# Nanobody design review: biotin carboxyl carrier protein

The target was the biotin carboxyl carrier protein subunit of a Bacteroidota acetyl-CoA carboxylase.

Target sequence: MDNKDNTQKWDTLIIENSEYFTRVPESFKNRKPYAPLNPKELLAAIPGSILEIFLEEGAEVQVGEQILILEAMKMRNLVVSPIDGKIKSIVVKSNDIVRKNQLLVEFE

Starting nanobody, numbered sequentially along the chain: QVQLQESGGGLVQPGGSLRLSCSASGSTFTFNVMGWYRQALGKQRELVANIGLRGRTYYIDSVKGRFTISRDNAKNMVYLQMNSLKPEDTAVYFCNALYYPRGDDGGEYHYWGQGTQVTVSS

Here is the predicted structure of the unmutated complex.
Amino acid sequence: MDNKDNTQKWDTLIIENSEYFTRVPESFKNRKPYAPLNPKELLAAIPGSILEIFLEEGAEVQVGEQILILEAMKMRNLVVSPIDGKIKSIVVKSNDIVRKNQLLVEFE
Amino acid sequence: QVQLQESGGGLVQPGGSLRLSCSASGSTFTFNVMGWYRQALGKQRELVANIGLRGRTYYIDSVKGRFTISRDNAKNMVYLQMNSLKPEDTAVYFCNALYYPRGDDGGEYHYWGQGTQVTVSS
């Protein structure tokens, strides 16, 4: 069933105040499903404010690499790259307010 | 199974230093991001610092210039050097690691340690 201890399920918990659930014995296979309609587009998973953008247009990225910090409800959420690739455009700037599903980054 | 274990917490006077360490065991992969969060009594857990696989770091403003995060991928370790400690740094510090598997399996996996207490007091 689950791989116990220190494995945590982070579906909507990471988007909200999910760190209130400190221990969830979960298997490696209980990860959040992810199926973007366009793998070349990184969209905001939640509405919020852009605090910091770590990379520039033209940068090479690896899957899971830090791209930006999105603040929602005074909590800082790390947004990472879903793919290996190259950043074609970053369509947001620091201090922008974004809506759910708003385009943040386009990959080549 | 992945387990994260913090060490290095303790009681220290204002202006002092501590070095936190976090050891990750049970993984066959390198984490994409490792970091530290903290939770003071009666407050929400907050990000303190993180470090990506290529060494890119982020710090919250209140610790910039005082804290330094680093990682050793060969040992699956992450460290937080905390200098010039202030009473407002008092909290339980949690190690965190993020794994983002390649491919269409999707999702993010977050792993947390049990926490280590840091107390800055006279």

All structures and binding outcomes here came from prediction, and none was measured.

## CDR3 and CDR1

In the first step, the D105->N variant was predicted to engage the target about as strongly as the reference, meaning the best design so far, here the starting nanobody. D105, in CDR3, had formed a salt bridge with target R31, which the neutral asparagine only grazed. That charge pair seemed dispensable, and the reference was unchanged.

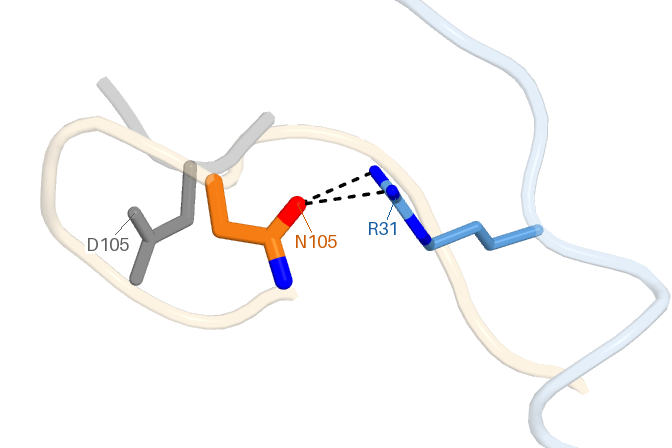
D105->N beside target R31, with the old side chain gray, the new one orange and target residues blue. Throughout, dashed lines are the polar contacts of just the one model drawn; the text goes by what most predictions agree on, which may be fewer bonds.

The complex with the Y111->F variant was also modelled to bind about as tightly as the reference. Neither ring held a steady target contact from this CDR3 position, so the hydroxyl probably mattered little. The pose shifted and binder Y58 lost its hydrogen bond to target R76, without an evident penalty. Y111 was kept.

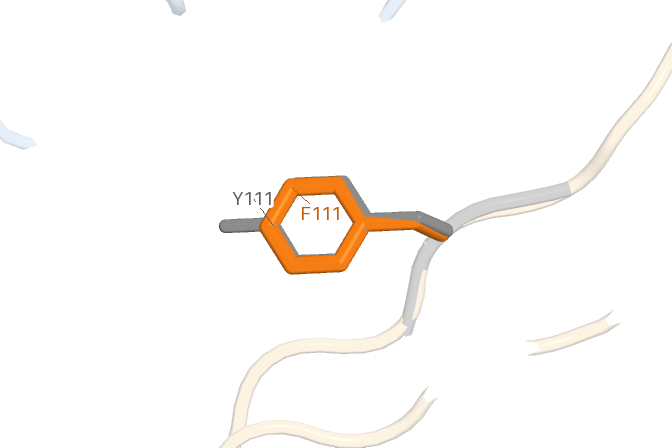
Y111->F, with the old binder laid onto the new pose and no target residue close enough to draw.

For N32->L + G107->S against the reference, the prediction was far weaker binding, with no reliable placement on the target. In CDR1, N32 had hydrogen-bonded to the backbone of target V63 and rested against G64, while G107 in CDR3 had shared a backbone hydrogen bond with target K32. Leucine has no polar group to replace the amide, and serine restricts a backbone more than glycine does. Either could have been responsible.

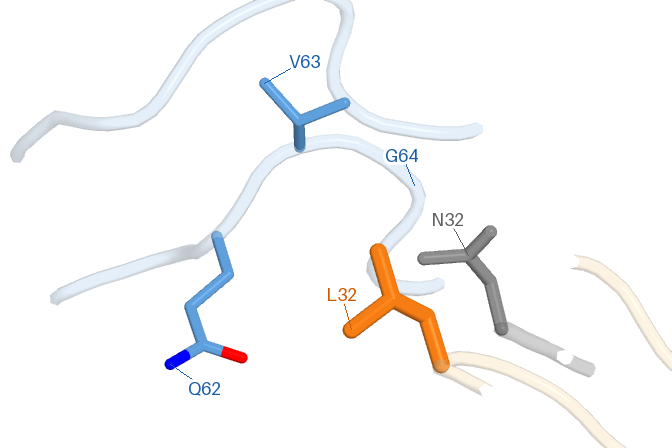
N32->L beside target Q62, V63 and G64.

## Charged and aromatic positions in CDR2 and CDR3

R54->Y appeared strongly detrimental to predicted binding. This CDR2 arginine had formed a salt bridge with target E65, hydrogen-bonded to the E60 backbone and lain against Q62. The tyrosine variant found no convincing pose, plausibly because a rigid, neutral ring could not reproduce arginine's charge and flexible reach.

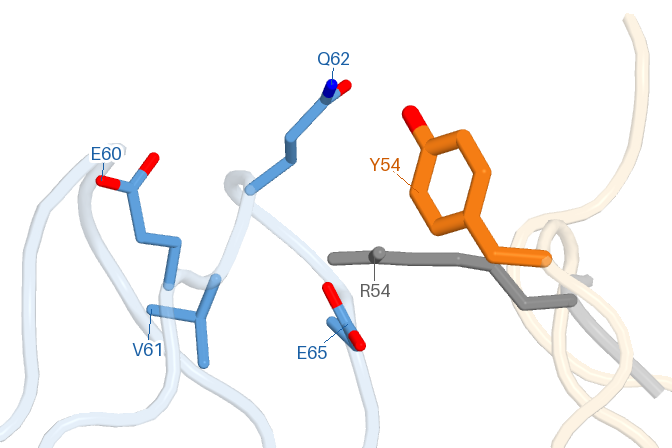
R54->Y among target E60, V61, Q62 and E65.

The D105->E variant was computed to engage the target more strongly than the reference, and replaced it. The longer CDR3 side chain gave up the salt bridge to target R31 and found no lasting partner. The pose shifted, and binder R56 came to rest against target E65. Since asparagine had also lost the bridge without any gain, the benefit may have come from this repositioning.

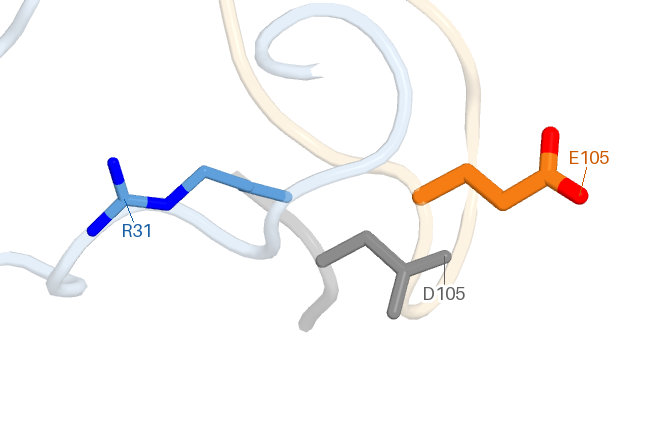
D105->E near target R31.

The complex with the R102->S variant was predicted to bind far less tightly than the new reference, and its pose was uncertain. From CDR3, R102 had leaned on target V63 and paired with D84. Serine is short and uncharged, so it probably lost both the nonpolar contact and the salt bridge.

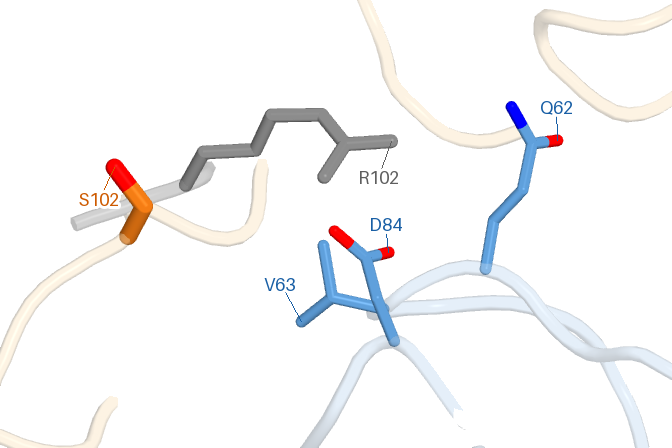
R102->S near target Q62, V63 and D84.

Y58->G was likewise expected to bind far more weakly than the reference. The CDR2 tyrosine had fitted against target E52, F54 and I69 and hydrogen-bonded to R76. Glycine removed the whole side chain, presumably leaving that partly hydrophobic patch uncovered, and no dependable complex emerged.

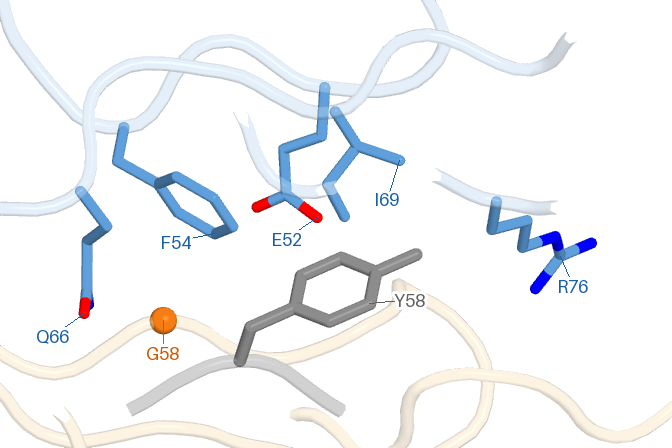
Y58->G with target E52, F54, Q66, I69 and R76.

## Around the target's F54 to Q66 stretch

N32->T + G107->P appeared highly detrimental to modelled binding. In CDR1, T32 still touched target G64 but lacked the hydrogen bond to the V63 backbone. CDR3 position 107 had no steady contact in either the reference or the variant, although proline could have reshaped the loop. In the shifted pose, binder G52 gained a backbone hydrogen bond to target Q66, but R56 lost its own, along with its packing against E65, and R54 left target Q62. Both N32 variants also changed G107, so the cost could not be assigned to either position.

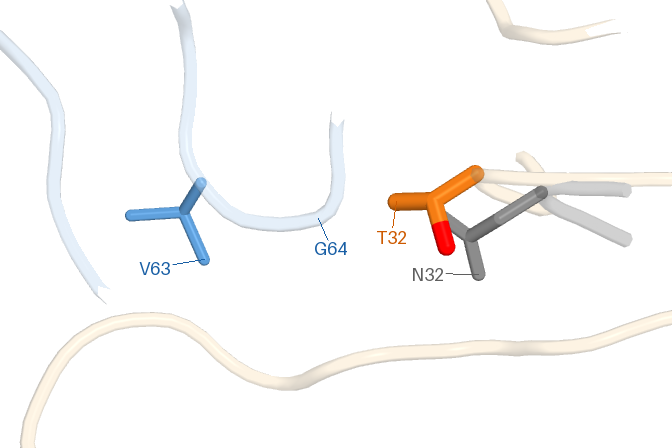
N32->T beside target V63 and G64.

The Y58->R variant was predicted to engage the target far less strongly than the reference, and could not be placed with confidence. Arginine offered bulk and hydrogen-bond donors, but no aromatic ring for target F54 and I69, and it risked repulsion from target R76. Together with the glycine result, this suggested that the site needed more than a large side chain.

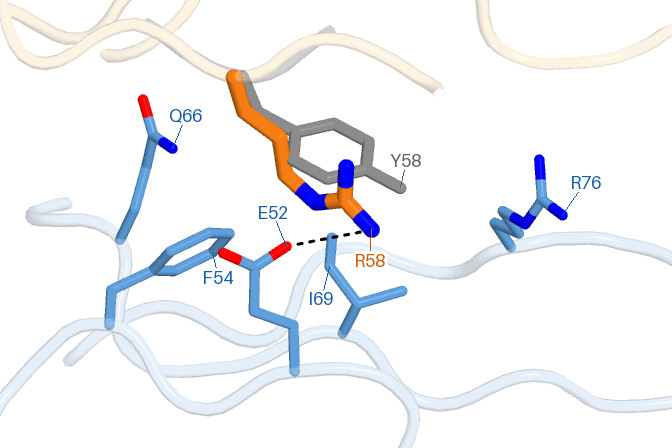
Y58->R with target E52, F54, Q66, I69 and R76.

The complex with the R56->K variant was computed to bind far less tightly than the reference. R56, in CDR2, had lain across target F54, L55 and E65, with a salt bridge to E65 and a hydrogen bond from its backbone to Q66. Lysine preserved the charge yet yielded no credible pose. Arginine's flat guanidinium group, which can stack and donate hydrogen bonds in several directions, probably mattered beyond its charge.

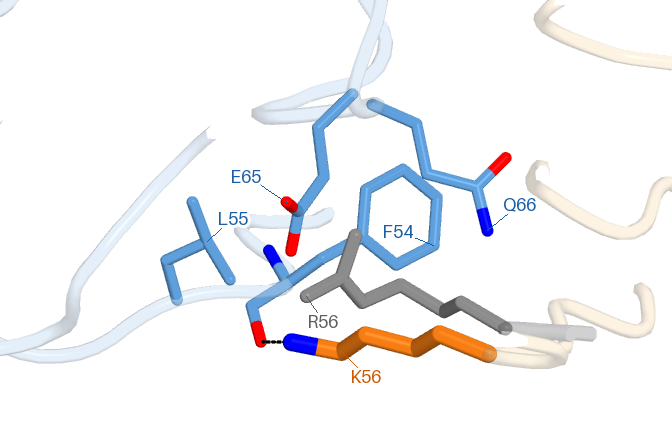
R56->K among target F54, L55, E65 and Q66.

## CDR3 flanks and neighboring loops

For D104->Q + Y111->E against the reference, the calculation gave weaker binding. Neither CDR3 position held a consistent target contact before or after. The pose moved and binder R56 lost its packing against target E65, which suggested an indirect effect, though the contacts did not reveal which substitution caused it.

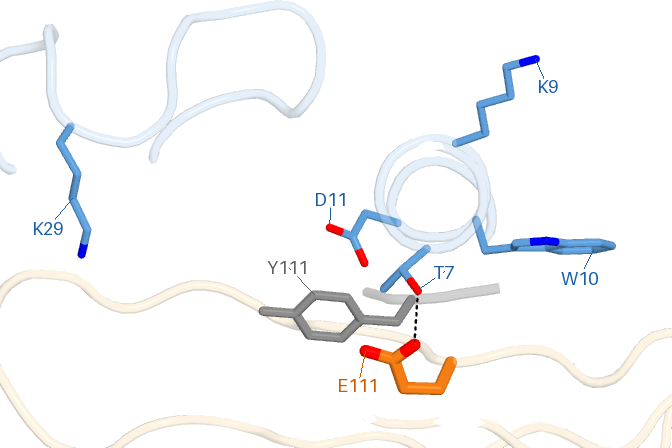
Y111->E near target T7, K9, W10, D11 and K29.

R56->N + D104->S appeared severely detrimental to predicted binding, leaving no well-defined pose. D104 in CDR3 had lacked a steady partner, whereas asparagine at CDR2 position 56 lacked both the charge for target E65 and the length to span F54 and L55. The earlier lysine result made R56->N the likelier cause, but this step did not isolate it.

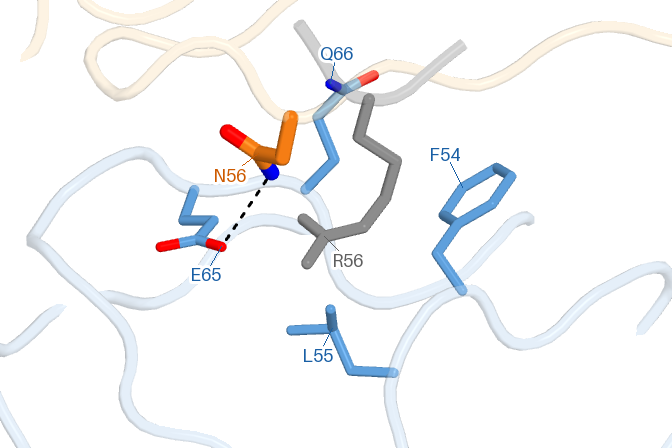
R56->N among target F54, L55, E65 and Q66.

The L53->S variant was modelled to engage the target more strongly than the reference, and was carried forward alongside E105. The pose shifted, but neither leucine nor serine made stable contact with the target, so the contacts did not explain the gain. A small polar residue may have helped CDR2 present the neighboring R54 and R56.

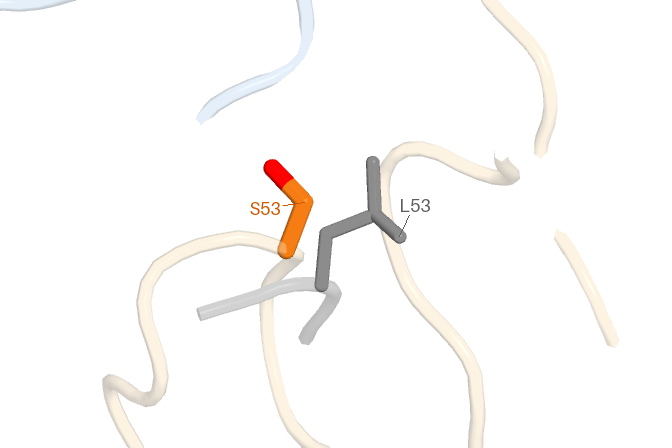
L53->S, with no target residue close enough to draw.

The complex with the F29->K + D104->Y variant was expected to bind less tightly than this updated reference. CDR1 position 29 had no persistent target contact with either side chain. In CDR3, Y104 reached target A35, where aspartate had had no partner, but the pose changed and binder R56 lost its packing against target Q66. The added contact was evidently not enough. Losing F29 might also have disturbed CDR1, though the two effects could not be separated.

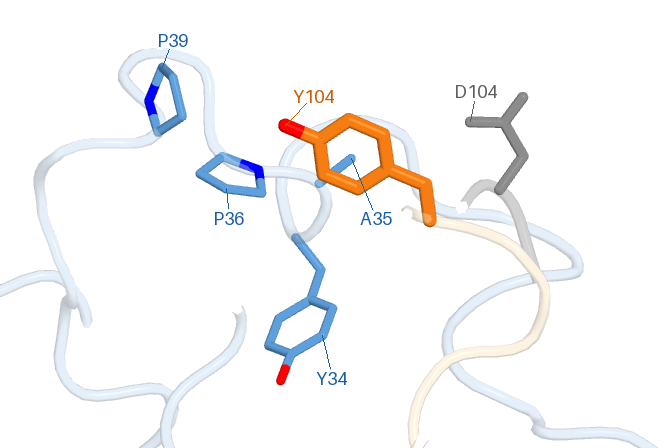
D104->Y near target Y34, A35, P36 and P39.

## The target's V63 and V80 surface and the CDR2 face

For Y100->V + Y109->I against the reference, the prediction was tighter binding, and this CDR3 pair joined the reference. Y100 had rested on target V80 and P82. In the shifted pose, V100 sat against V63 and G64, while binder L98 picked up V80. Y109 had touched target S27 and R31 and hydrogen-bonded to R31, whereas I109 held no steady contact. The smaller valine may have allowed a closer nonpolar fit, but neither substitution was tried alone.

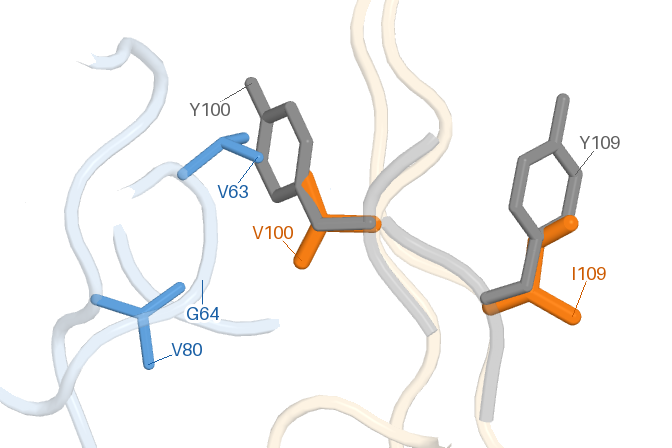
Y100->V + Y109->I, with the old binder laid onto the new pose and target V63, G64 and V80 drawn.

R54->G + Y58->L appeared very detrimental to computed binding and was not kept. Glycine gave up the contacts with target E60, Q62 and E65. L58 still touched target F54 and added Q66, but lost E52, I69 and the hydrogen bond to R76. As the pose moved, binder R56 also lost its packing against target F54 and Q66 and its hydrogen bond to the F54 backbone. Both CDR2 positions had been sensitive individually, so both substitutions may have contributed.

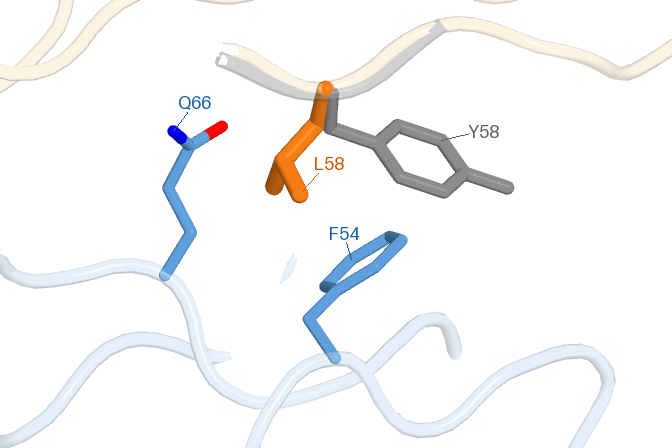
Y58->L, with the old binder laid onto the new pose and target F54 and Q66 drawn.

## The resulting interface

The best design carried L53->S + Y100->V + D105->E + Y109->I. It was predicted to bind far better than the starting nanobody, with moderate confidence in the modelled interface.

Final sequence: QVQLQESGGGLVQPGGSLRLSCSASGSTFTFNVMGWYRQALGKQRELVANIGSRGRTYYIDSVKGRFTISRDNAKNMVYLQMNSLKPEDTAVYFCNALYVPRGDEGGEIHYWGQGTQVTVSS

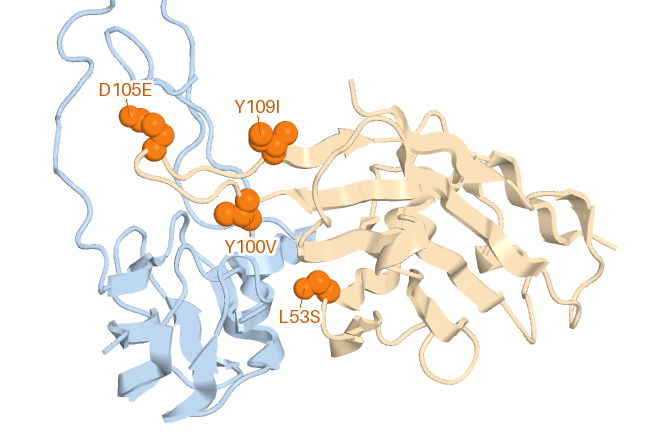
The whole final complex, with the target pale blue, the binder pale orange and side chains that differ from the start as orange spheres.

The predictions favored a binder anchored through CDR2, with arginines at 54 and 56 converging on target E65, and tyrosine at 58 covering target E52, F54 and I69 while hydrogen-bonding to R76. In CDR3, they favored a long, positive side chain at 102, where arginine reached target V63 and D84. Each position suffered from a single substitution, even lysine at 56.

Around these anchors, the favored design placed aliphatic side chains on nonpolar surface: binder V33 on target L78, L98 on V80 and V100 on V63 and G64. Binder N50 hydrogen-bonded to target Q66, and N32 to the V63 backbone, although the evidence for keeping N32 came only from paired substitutions.

Contacts with target R31 appeared expendable, and the predictions favored S53, E105 and I109 in combination with the rest, despite their lack of steady contacts. They argued against replacing the anchors, and against changes elsewhere that pulled binder R56 away from target F54, E65 or Q66.